The target is a YdhG-like domain-containing protein from Bacillota.

Target sequence: MEKDIIDEYIQNQDENVQEILVNVRKIIETALPEFTISLAYGMPTYKSKRNLIHFAANKNHLGVYPTPKVIEAFSDELKEYKTSKGAVQFPYNKPIPYELIGKMAKYSYDLYTR

Starting minibinder: MDPESEELLREMRRAAEEHADDPSEAMEIFEKVFRRYQERTGVSQREILKAQRFVIEGVARASEDSNEEFLRGQERAVEHLRRAKRRLGR

In silico complex, binder last:
């Protein structure tokens, strides 16, 4: 297929967010040794044995859902961001920490597939 | 509440209880339970996605000390689908 379901998701978002989403996709896919993609809950989703991480474009922030244990493991790095038990918010009006997102994806992979 | 919607809530509550330390595991089970509900009732994928939004909102609001928002999200999802199912019966 010329484009996949995540490409379609990104193209349906506001133009000013699309570059951010392309970069998030790139860093996650670089970090994960193995994965399949889906739109679980309408969100770009990466799976290897189980769902490892989701992301979504919300109105004013990027939502990342890397599992509760990953949120706990990165609590120091996430102190400046709004978090819940299973979600973290990255406001679009601040630099998006792509390297941190990649590290969370890799940590999720190591935690659940090894 | 009708039997299908009662079963949906019960299945979601069981999954959340079994995976209390990892709501994301419960959410994977919810995907299967939502699919079964859709197959049995004929509600549209659009209505399933709306219900799933309530679950996601509950995850985003859940605190480390309380699953109340996660459970409320499940209740809202079920009520949404119950109403959608009723509309098909007309």
């Amino acid at each position: 297929m010329e484009k996949d379901i995540i490409d379609e998701y990104i193209q349906n978002q506001d133009e000013n967010v699309q570059e951010i989403l392309v970069n998030v996709r790139k860093i996650i896919e670089t970090a994960l040794p193995e994965f399949t993609i889906s739109l679980a809950y309408g969100m770009p989703t990466y799976k290897s044995k189980r769902n490892l991480i989701h992301f979504a474009a919300n109105k004013n922030h990027l939502g990342v859902y890397p599992t509760p244990k990953v949120i706990e493991a990165f609590s120091d790095e996430l102190k400046e961001y709004k978090t819940s038990k299973g979600a973290v918010q990255f406001p679009y009006n601040k630099p998006i920490p792509y390297e941190l997102i990649g590290k969370m994806a890799k940590y999720s992979y190591d935690l659940y597939t090894r | 509440m009708d039997p299908e919607s009662e079963e949906l809530l019960r299945e979601m509550r069981r999954a959340a209880e079994e995976h209390a330390d990892d709501p994301s595991e419960a959410m994977e089970i919810f995907e299967k339970v939502f699919r079964r509900y859709q197959e049995r009732t004929g509600v549209s994928q659009r209505e399933i996605l709306k219900a799933q939004r309530f679950v996601i909102e509950g995850v985003a609001r859940a605190s480390e000390d309380s699953n109340e928002e996660f459970l409320r999200g499940q209740e809202r999802a079920v009520e949404h689908l119950r109403r959608a199912k009723r509309r098909l019966g007309r």

All structures and binding outcomes here are predicted by computation, not measured.

What happens when the binder's Glu64, a loop residue lying close to the target's Glu72, becomes Lys? The modelled interface improves, and this design becomes the current lead. Lys64 only grazes the target's Lys85, so the gain probably comes from removing the repulsion between neighboring negative charges.

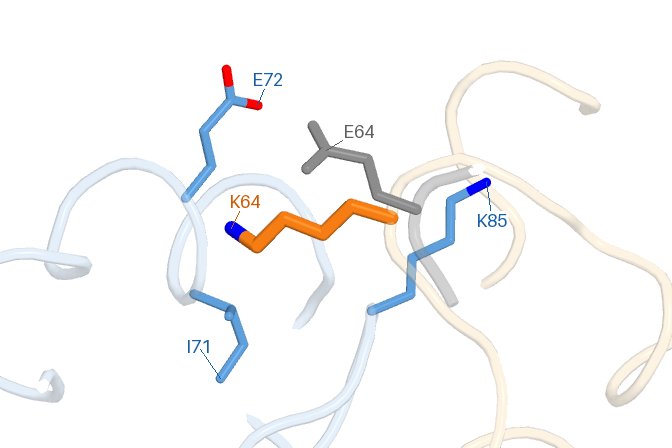
Glu64 to Lys, with the old side chain in gray, the new one in orange, and the target's Ile71, Glu72 and Lys85 in blue. The close-ups each come from a single predicted structure, whose polar contacts are dashed; only those that persist from model to model count as bonds in the text.

How does Ala62 to Leu fare, at a loop position whose backbone hydrogen-bonds to the backbone of the target's Lys85? The edit is computed to be unfavorable and is dropped. Leucine keeps that bond and packs against Lys85, but the binder's Asn67 loses its own hydrogen bond to the lysine. The extra bulk may disturb how Lys85 sits against the binder.

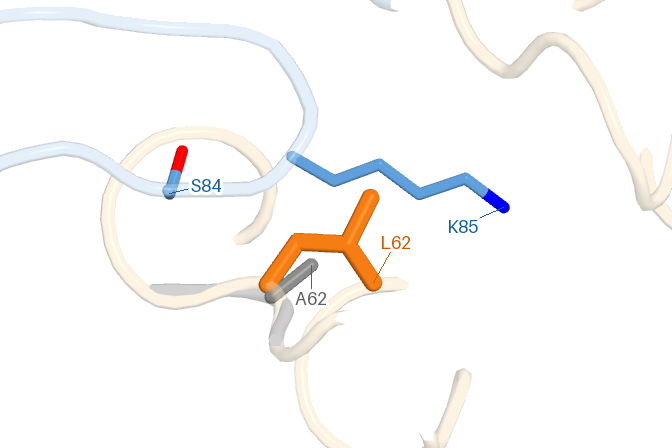
Ala62 to Leu, beside the target's Ser84 and Lys85.

What about Phe34 to Leu, Arg53 to Phe and Val59 to Ile together? Phe34, in helix 2, brushes the target's Tyr41. In helix 3, Arg53 has no steady partner, while Val59 rests on the target's Gly86 and hydrogen-bonds through its backbone to Ser84. The modelled interface deteriorates sharply, and none of the edits is kept. Ile59 retains valine's contacts, and neither Leu34 nor Phe53 steadily engages the target. Elsewhere, the binder's Asp21 gains a salt bridge to target Lys85, but its Pro23 leaves that lysine, and its Ser24 and Glu25 lose their bonds to target Arg50. Those losses may explain the result, though no single edit can be blamed.

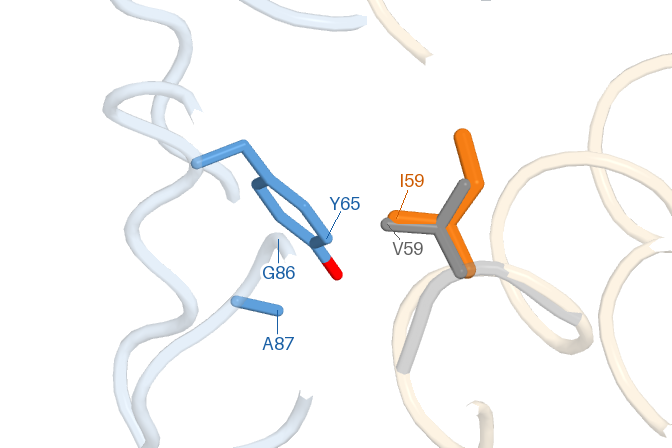
Val59 to Ile, with the target's Tyr65, Gly86 and Ala87.

Gln52, in the binder's helix 3, lies against the target's Tyr41, so what does Gln52 to Tyr do? It is computed to be strongly unfavorable, and glutamine stays. The binder can no longer be placed reliably on the target. The rigid ring may be too large for this spot, but there are no dependable contacts to confirm that.

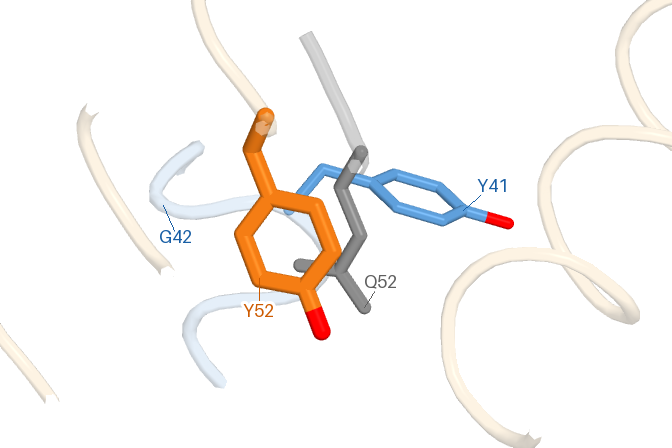
Gln52 to Tyr, near the target's Tyr41 and Gly42.

What follows from Pro23 to Asn, in helix 2, where proline packs against the target's Pro68 and Lys85? The modelled interface improves, and Asn23 joins Lys64 in the current lead. Asparagine only skims the target's Pro68, Lys85 and Gly86, while the binder's Val59 now packs against target Tyr65. Easing the contact here may let helix 3 settle more closely.

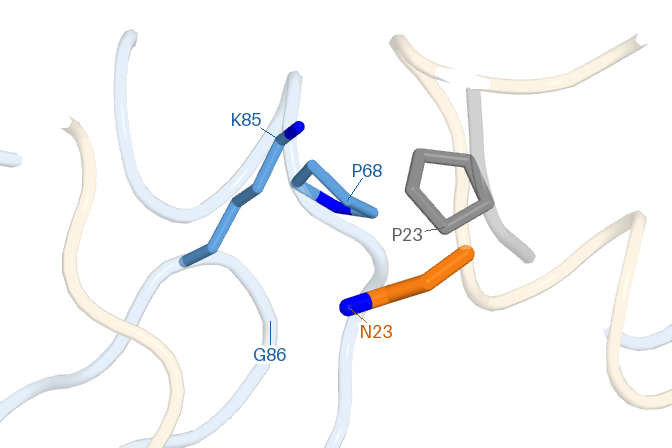
Pro23 to Asn, with the target's Pro68, Lys85 and Gly86.

Does Arg61 to Lys matter, at a helix 3 position in faint contact with the target's Ser84? The modelled interface is essentially unchanged, so arginine remains. Lysine makes the same glancing contact and carries the same charge, which probably makes the two interchangeable here.

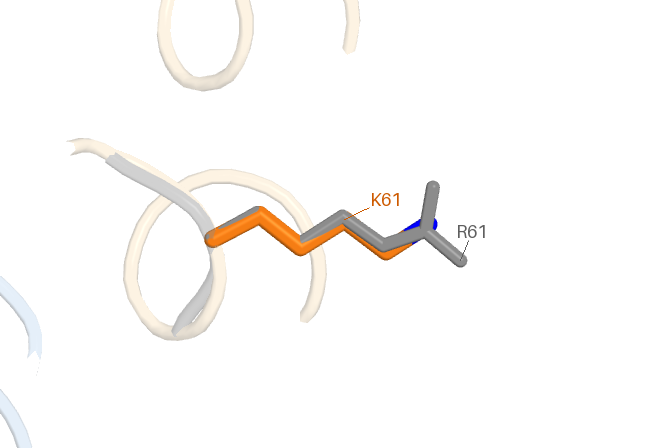
Arg61 to Lys, with no target residue near enough to be drawn.

And Ser24 to Thr, in helix 2, where serine hydrogen-bonds to the target's Arg50 and rests on its Thr67? This step is computed to be roughly neutral and is not adopted. Threonine stays against Thr67 but loses the hydrogen bond, while the binder's Glu31 picks up packing with target Ala40. The loss and gain may cancel.

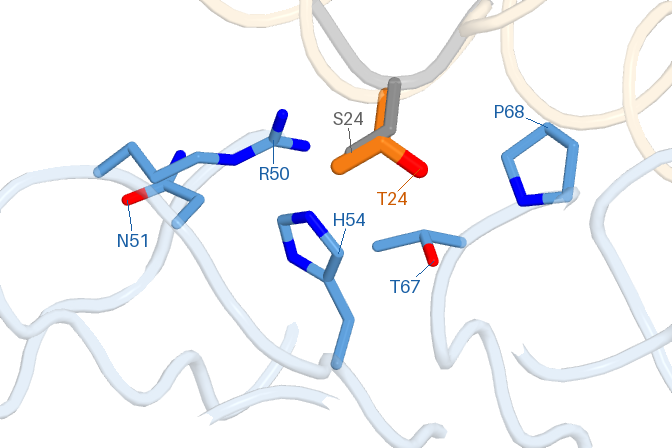
Ser24 to Thr, among the target's Arg50, Asn51, His54, Thr67 and Pro68.

What does Ala62 to Lys do to the loop that pairs with the backbone of the target's Lys85? The modelled interface deteriorates, and alanine is retained. The backbone hydrogen bond disappears, leaving Lys62 just brushing the target's Thr83 and Ser84. Repulsion from Lys85 could contribute, but uncharged leucine also fares worse than alanine, so size is the likelier common cause.

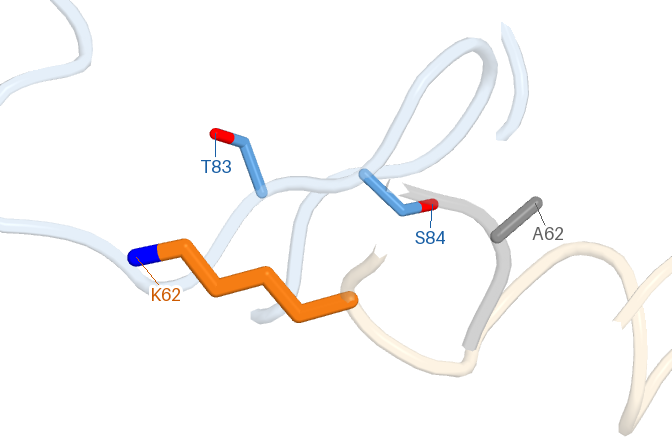
Ala62 to Lys, with the old binder laid onto the new pose beside the target's Thr83 and Ser84.

How about Leu49 to Glu, where helix 3 lightly touches the target's Tyr41 and Gly42? The edit is computed to be unfavorable and is set aside. Glu49 has no lasting contact with the target. Even a marginal nonpolar contact may suit this uncharged stretch of loop better than a carboxylate with no partner.

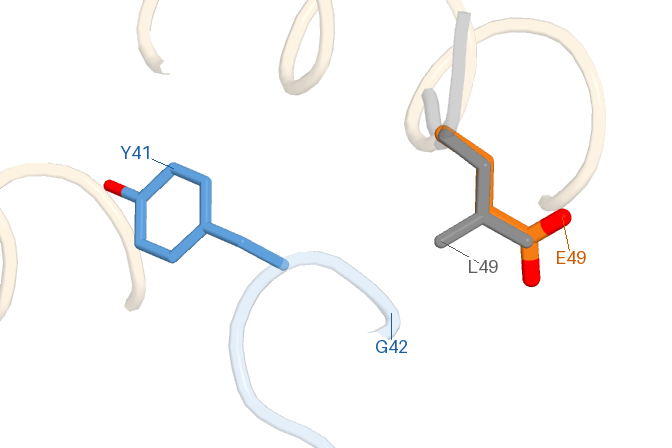
Leu49 to Glu, near the target's Tyr41 and Gly42.

The binder's Asn23 sits lightly by the target's Pro68, Lys85 and Gly86, so what if it becomes Lys? The modelled interface deteriorates severely, and the current lead keeps asparagine. No trustworthy bound arrangement emerges, so any explanation is tentative, but a long, positive side chain may be hard to accommodate next to Lys85.

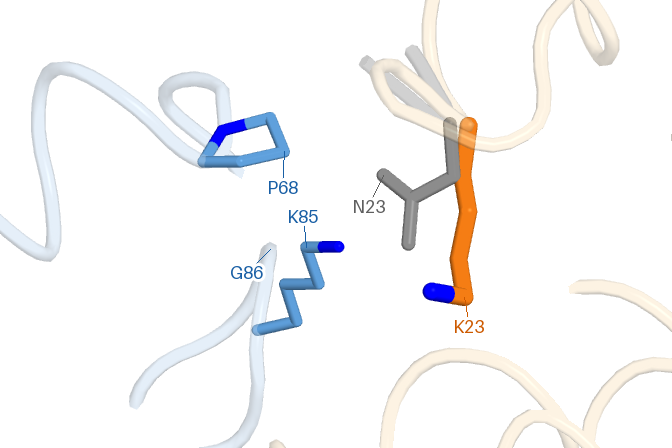
Asn23 to Lys, with the target's Pro68, Lys85 and Gly86.

What is the effect of Ala20 to Tyr, at a loop position whose backbone hydrogen-bonds to the target's Lys85? The modelled interface stays about the same, and the edit is not carried forward. Tyr20 makes the same backbone bond, and its ring adds no steady contact.

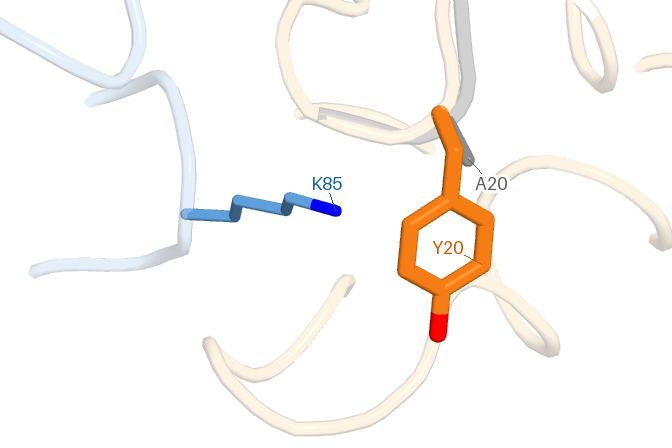
Ala20 to Tyr, beside the target's Lys85.

What about the opposite change in size, Ala20 to Gly, at that same link to the target's Lys85? It too is computed to be about neutral, so alanine stays. The bond survives with no side chain at all, suggesting that this position contributes mainly through its backbone.

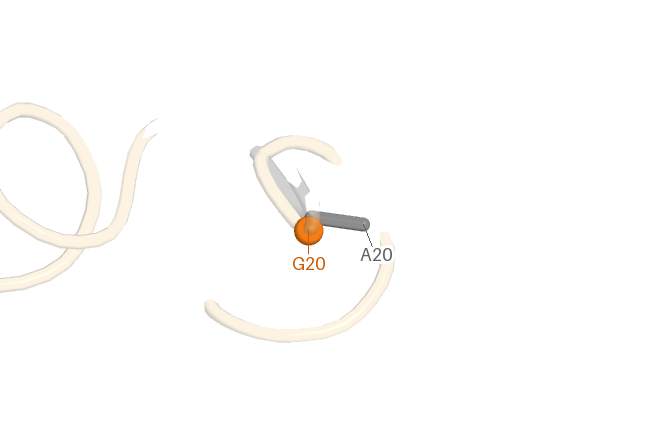
Ala20 to Gly, with no target residue close enough to show.

How do Glu25 to Asp, Gln52 to Ala and Ala62 to Tyr fare as a set? Glu25, in helix 2, forms a salt bridge with target Arg50, Gln52 leans on target Tyr41, and Ala62 bonds to the backbone of target Lys85. The combination is computed to be highly unfavorable and is discarded. All of those contacts persist, and Tyr62 also packs against Lys85. The binder's Asp22 trades its Arg50 salt bridge for a hydrogen bond to target Tyr112, and its Glu28 gains one to target Asn51. A cost from bulk at 62 would fit the earlier steps, but the edits cannot be separated.

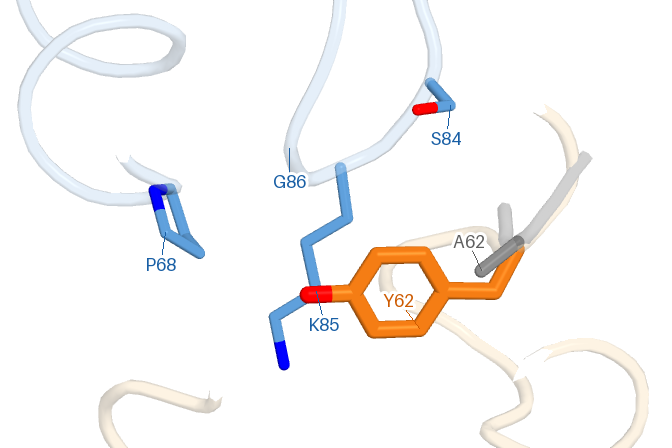
Ala62 to Tyr, with the target's Pro68, Ser84, Lys85 and Gly86.

What does Gln52 to Met do on its own, where glutamine meets the target's Tyr41? The modelled interface deteriorates, leaving the current lead as it is. Methionine also packs against the ring, so the contacts do not explain the difference. Taken with the tyrosine result, it hints that glutamine's particular shape and polar tip suit the site.

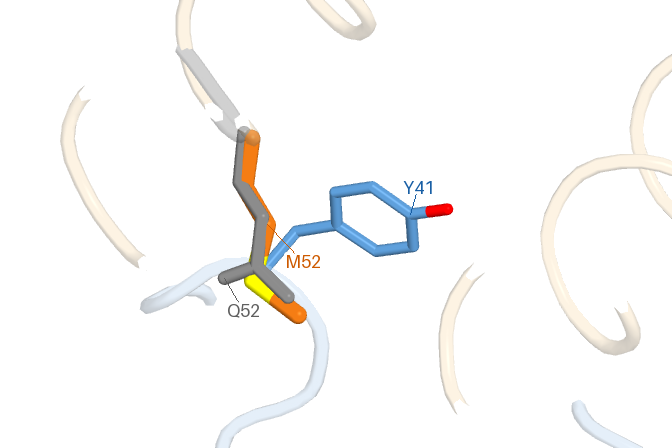
Gln52 to Met, against the target's Tyr41.

What comes of combining Met12 to Leu, Ser24 to Thr and Phe30 to Asp? Met12, in helix 1, has no steady target contact. In helix 2, Ser24 engages the target's Arg50 and Thr67, and Phe30 grazes its Tyr41. The modelled interface improves, and all three edits enter the current lead. Leu12 still has no steady partner, and Asp30 still only grazes Tyr41. This time Thr24 keeps serine's contacts, including the hydrogen bond, and adds packing against target Pro68. The binder's Phe34 settles onto Tyr41, and its Ala60 backbone bonds to target Ser84. A closer overall fit seems likely, but since Ser24 to Thr alone is neutral, the credit belongs to the combination.

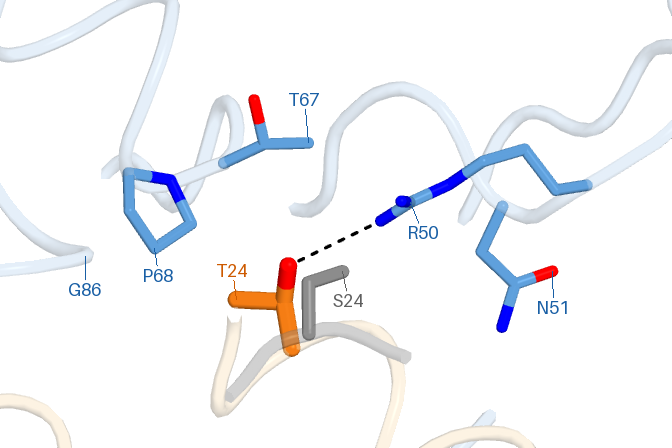
Ser24 to Thr, with the target's Arg50, Asn51, Thr67, Pro68 and Gly86.

In this new setting, how does Arg61 to Lys behave, with arginine still just reaching the target's Ser84? The modelled interface again holds about level, and arginine is kept. Lysine brushes Ser84 in the same way. The binder's Ala60 loses its backbone bond to that serine, which suggests this bond is not decisive.

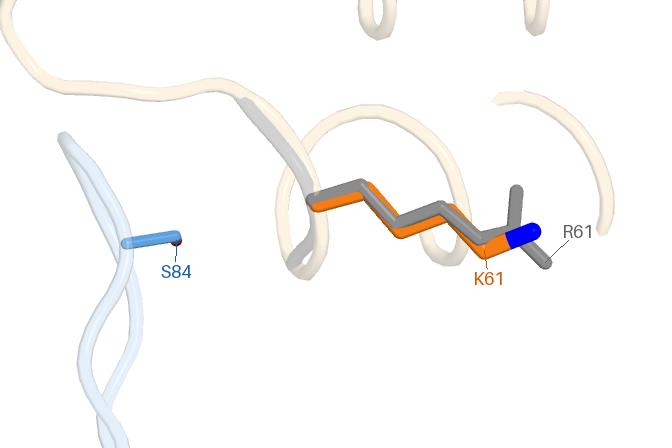
Arg61 to Lys, near the target's Ser84.

What happens with Asn23 to Pro, Ile56 to Leu and Lys64 to Arg? Asn23 and Lys64 touch the target only lightly, around its Lys85, whereas Ile56, in helix 3, nestles against the target's Tyr41, Met43 and Tyr65. The modelled interface deteriorates greatly, and the set is rejected. Leu56 keeps the same partners, Pro23 presses on Lys85, and Arg64 hydrogen-bonds to target Thr83, but the binder's Thr24 comes away from target Thr67. Restoring proline may undo the earlier gain, and leucine's different branching may fit less well, though this step isolates neither effect.

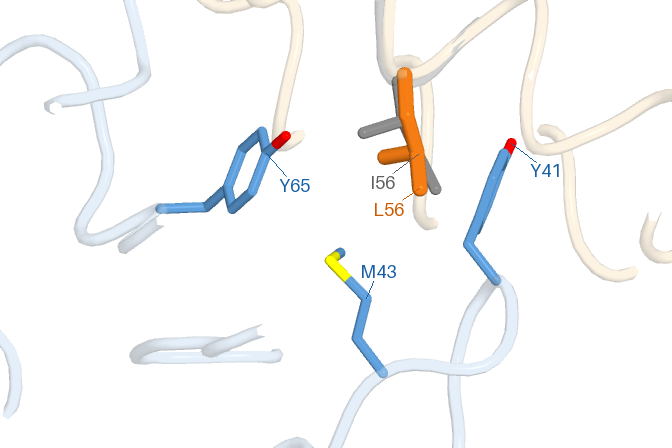
Ile56 to Leu, against the target's Tyr41, Met43 and Tyr65.

How does the binder respond to Ala20 to Glu, Glu28 to Asp and Ser63 to Thr? Ala20 bonds through its backbone to target Lys85, which the loop residue Ser63 brushes. Glu28, in helix 2, forms a salt bridge with the target's Lys47, packs against its Arg50 and Asn51, and hydrogen-bonds to the Asn51 backbone. The step is computed to be unfavorable and is not kept. Contacts at 20 and 63 are unchanged. Asp28 hydrogen-bonds to the target's Asn51 and His54 but loses Lys47 and Arg50, while the binder's Glu31 gives up its Asn51 bond and packs against target Ala40. Aspartate's shorter reach is a plausible cause, although it is not tested alone.

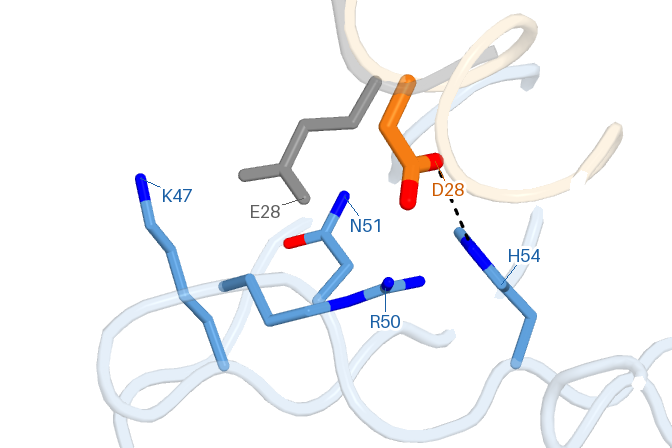
Glu28 to Asp, among the target's Lys47, Arg50, Asn51 and His54.

The best design overall carries Met12 to Leu, Pro23 to Asn, Ser24 to Thr, Phe30 to Asp and Glu64 to Lys. Its interface is modelled with confidence and is computed to be far more favorable than the starting one.

Final sequence: MDPESEELLRELRRAAEEHADDNTEAMEIDEKVFRRYQERTGVSQREILKAQRFVIEGVARASKDSNEEFLRGQERAVEHLRRAKRRLGR

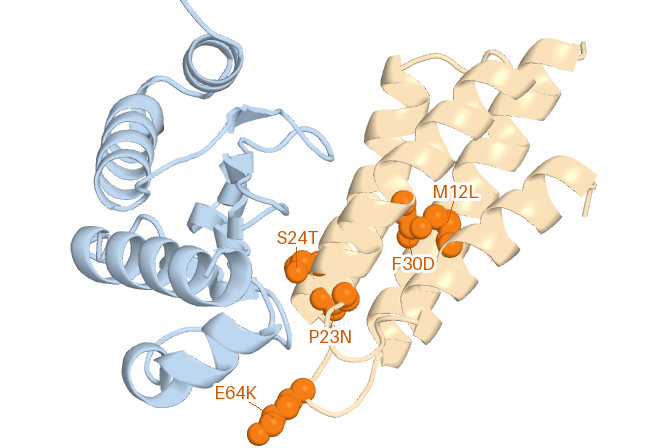
The final complex, with the target in pale blue, the binder in pale orange, and side chains that differ from the start as orange spheres.

So what does this target want? The predictions favor a binder that surrounds the target's Tyr41, using Met27, Glu31 and Phe34 from helix 2 and Gln52, Val55 and Ile56 from helix 3. The binder's branched, nonpolar Ile56 and Val59 extend that packing over the patch formed by target Met43 and Tyr65. They also favor acids facing the target's positive charges: Asp22 and Glu25 for target Arg50, supported by a hydroxyl at 24, and a glutamate at 28 long enough to reach target Lys47. The target's Ser84 and Lys85 are held largely by the binder's backbone at 20, 59, 60 and 62, with help from its Asn67.

On the binder, the predictions prefer a small alanine at 62, asparagine over proline or lysine at 23, and glutamine over methionine or tyrosine at 52. Position 20 tolerates very different sizes, and 61 accepts either arginine or lysine. The choices they argue against are bulk at 62, glutamate at 49, and a negative charge at 64 beside the target's Glu72.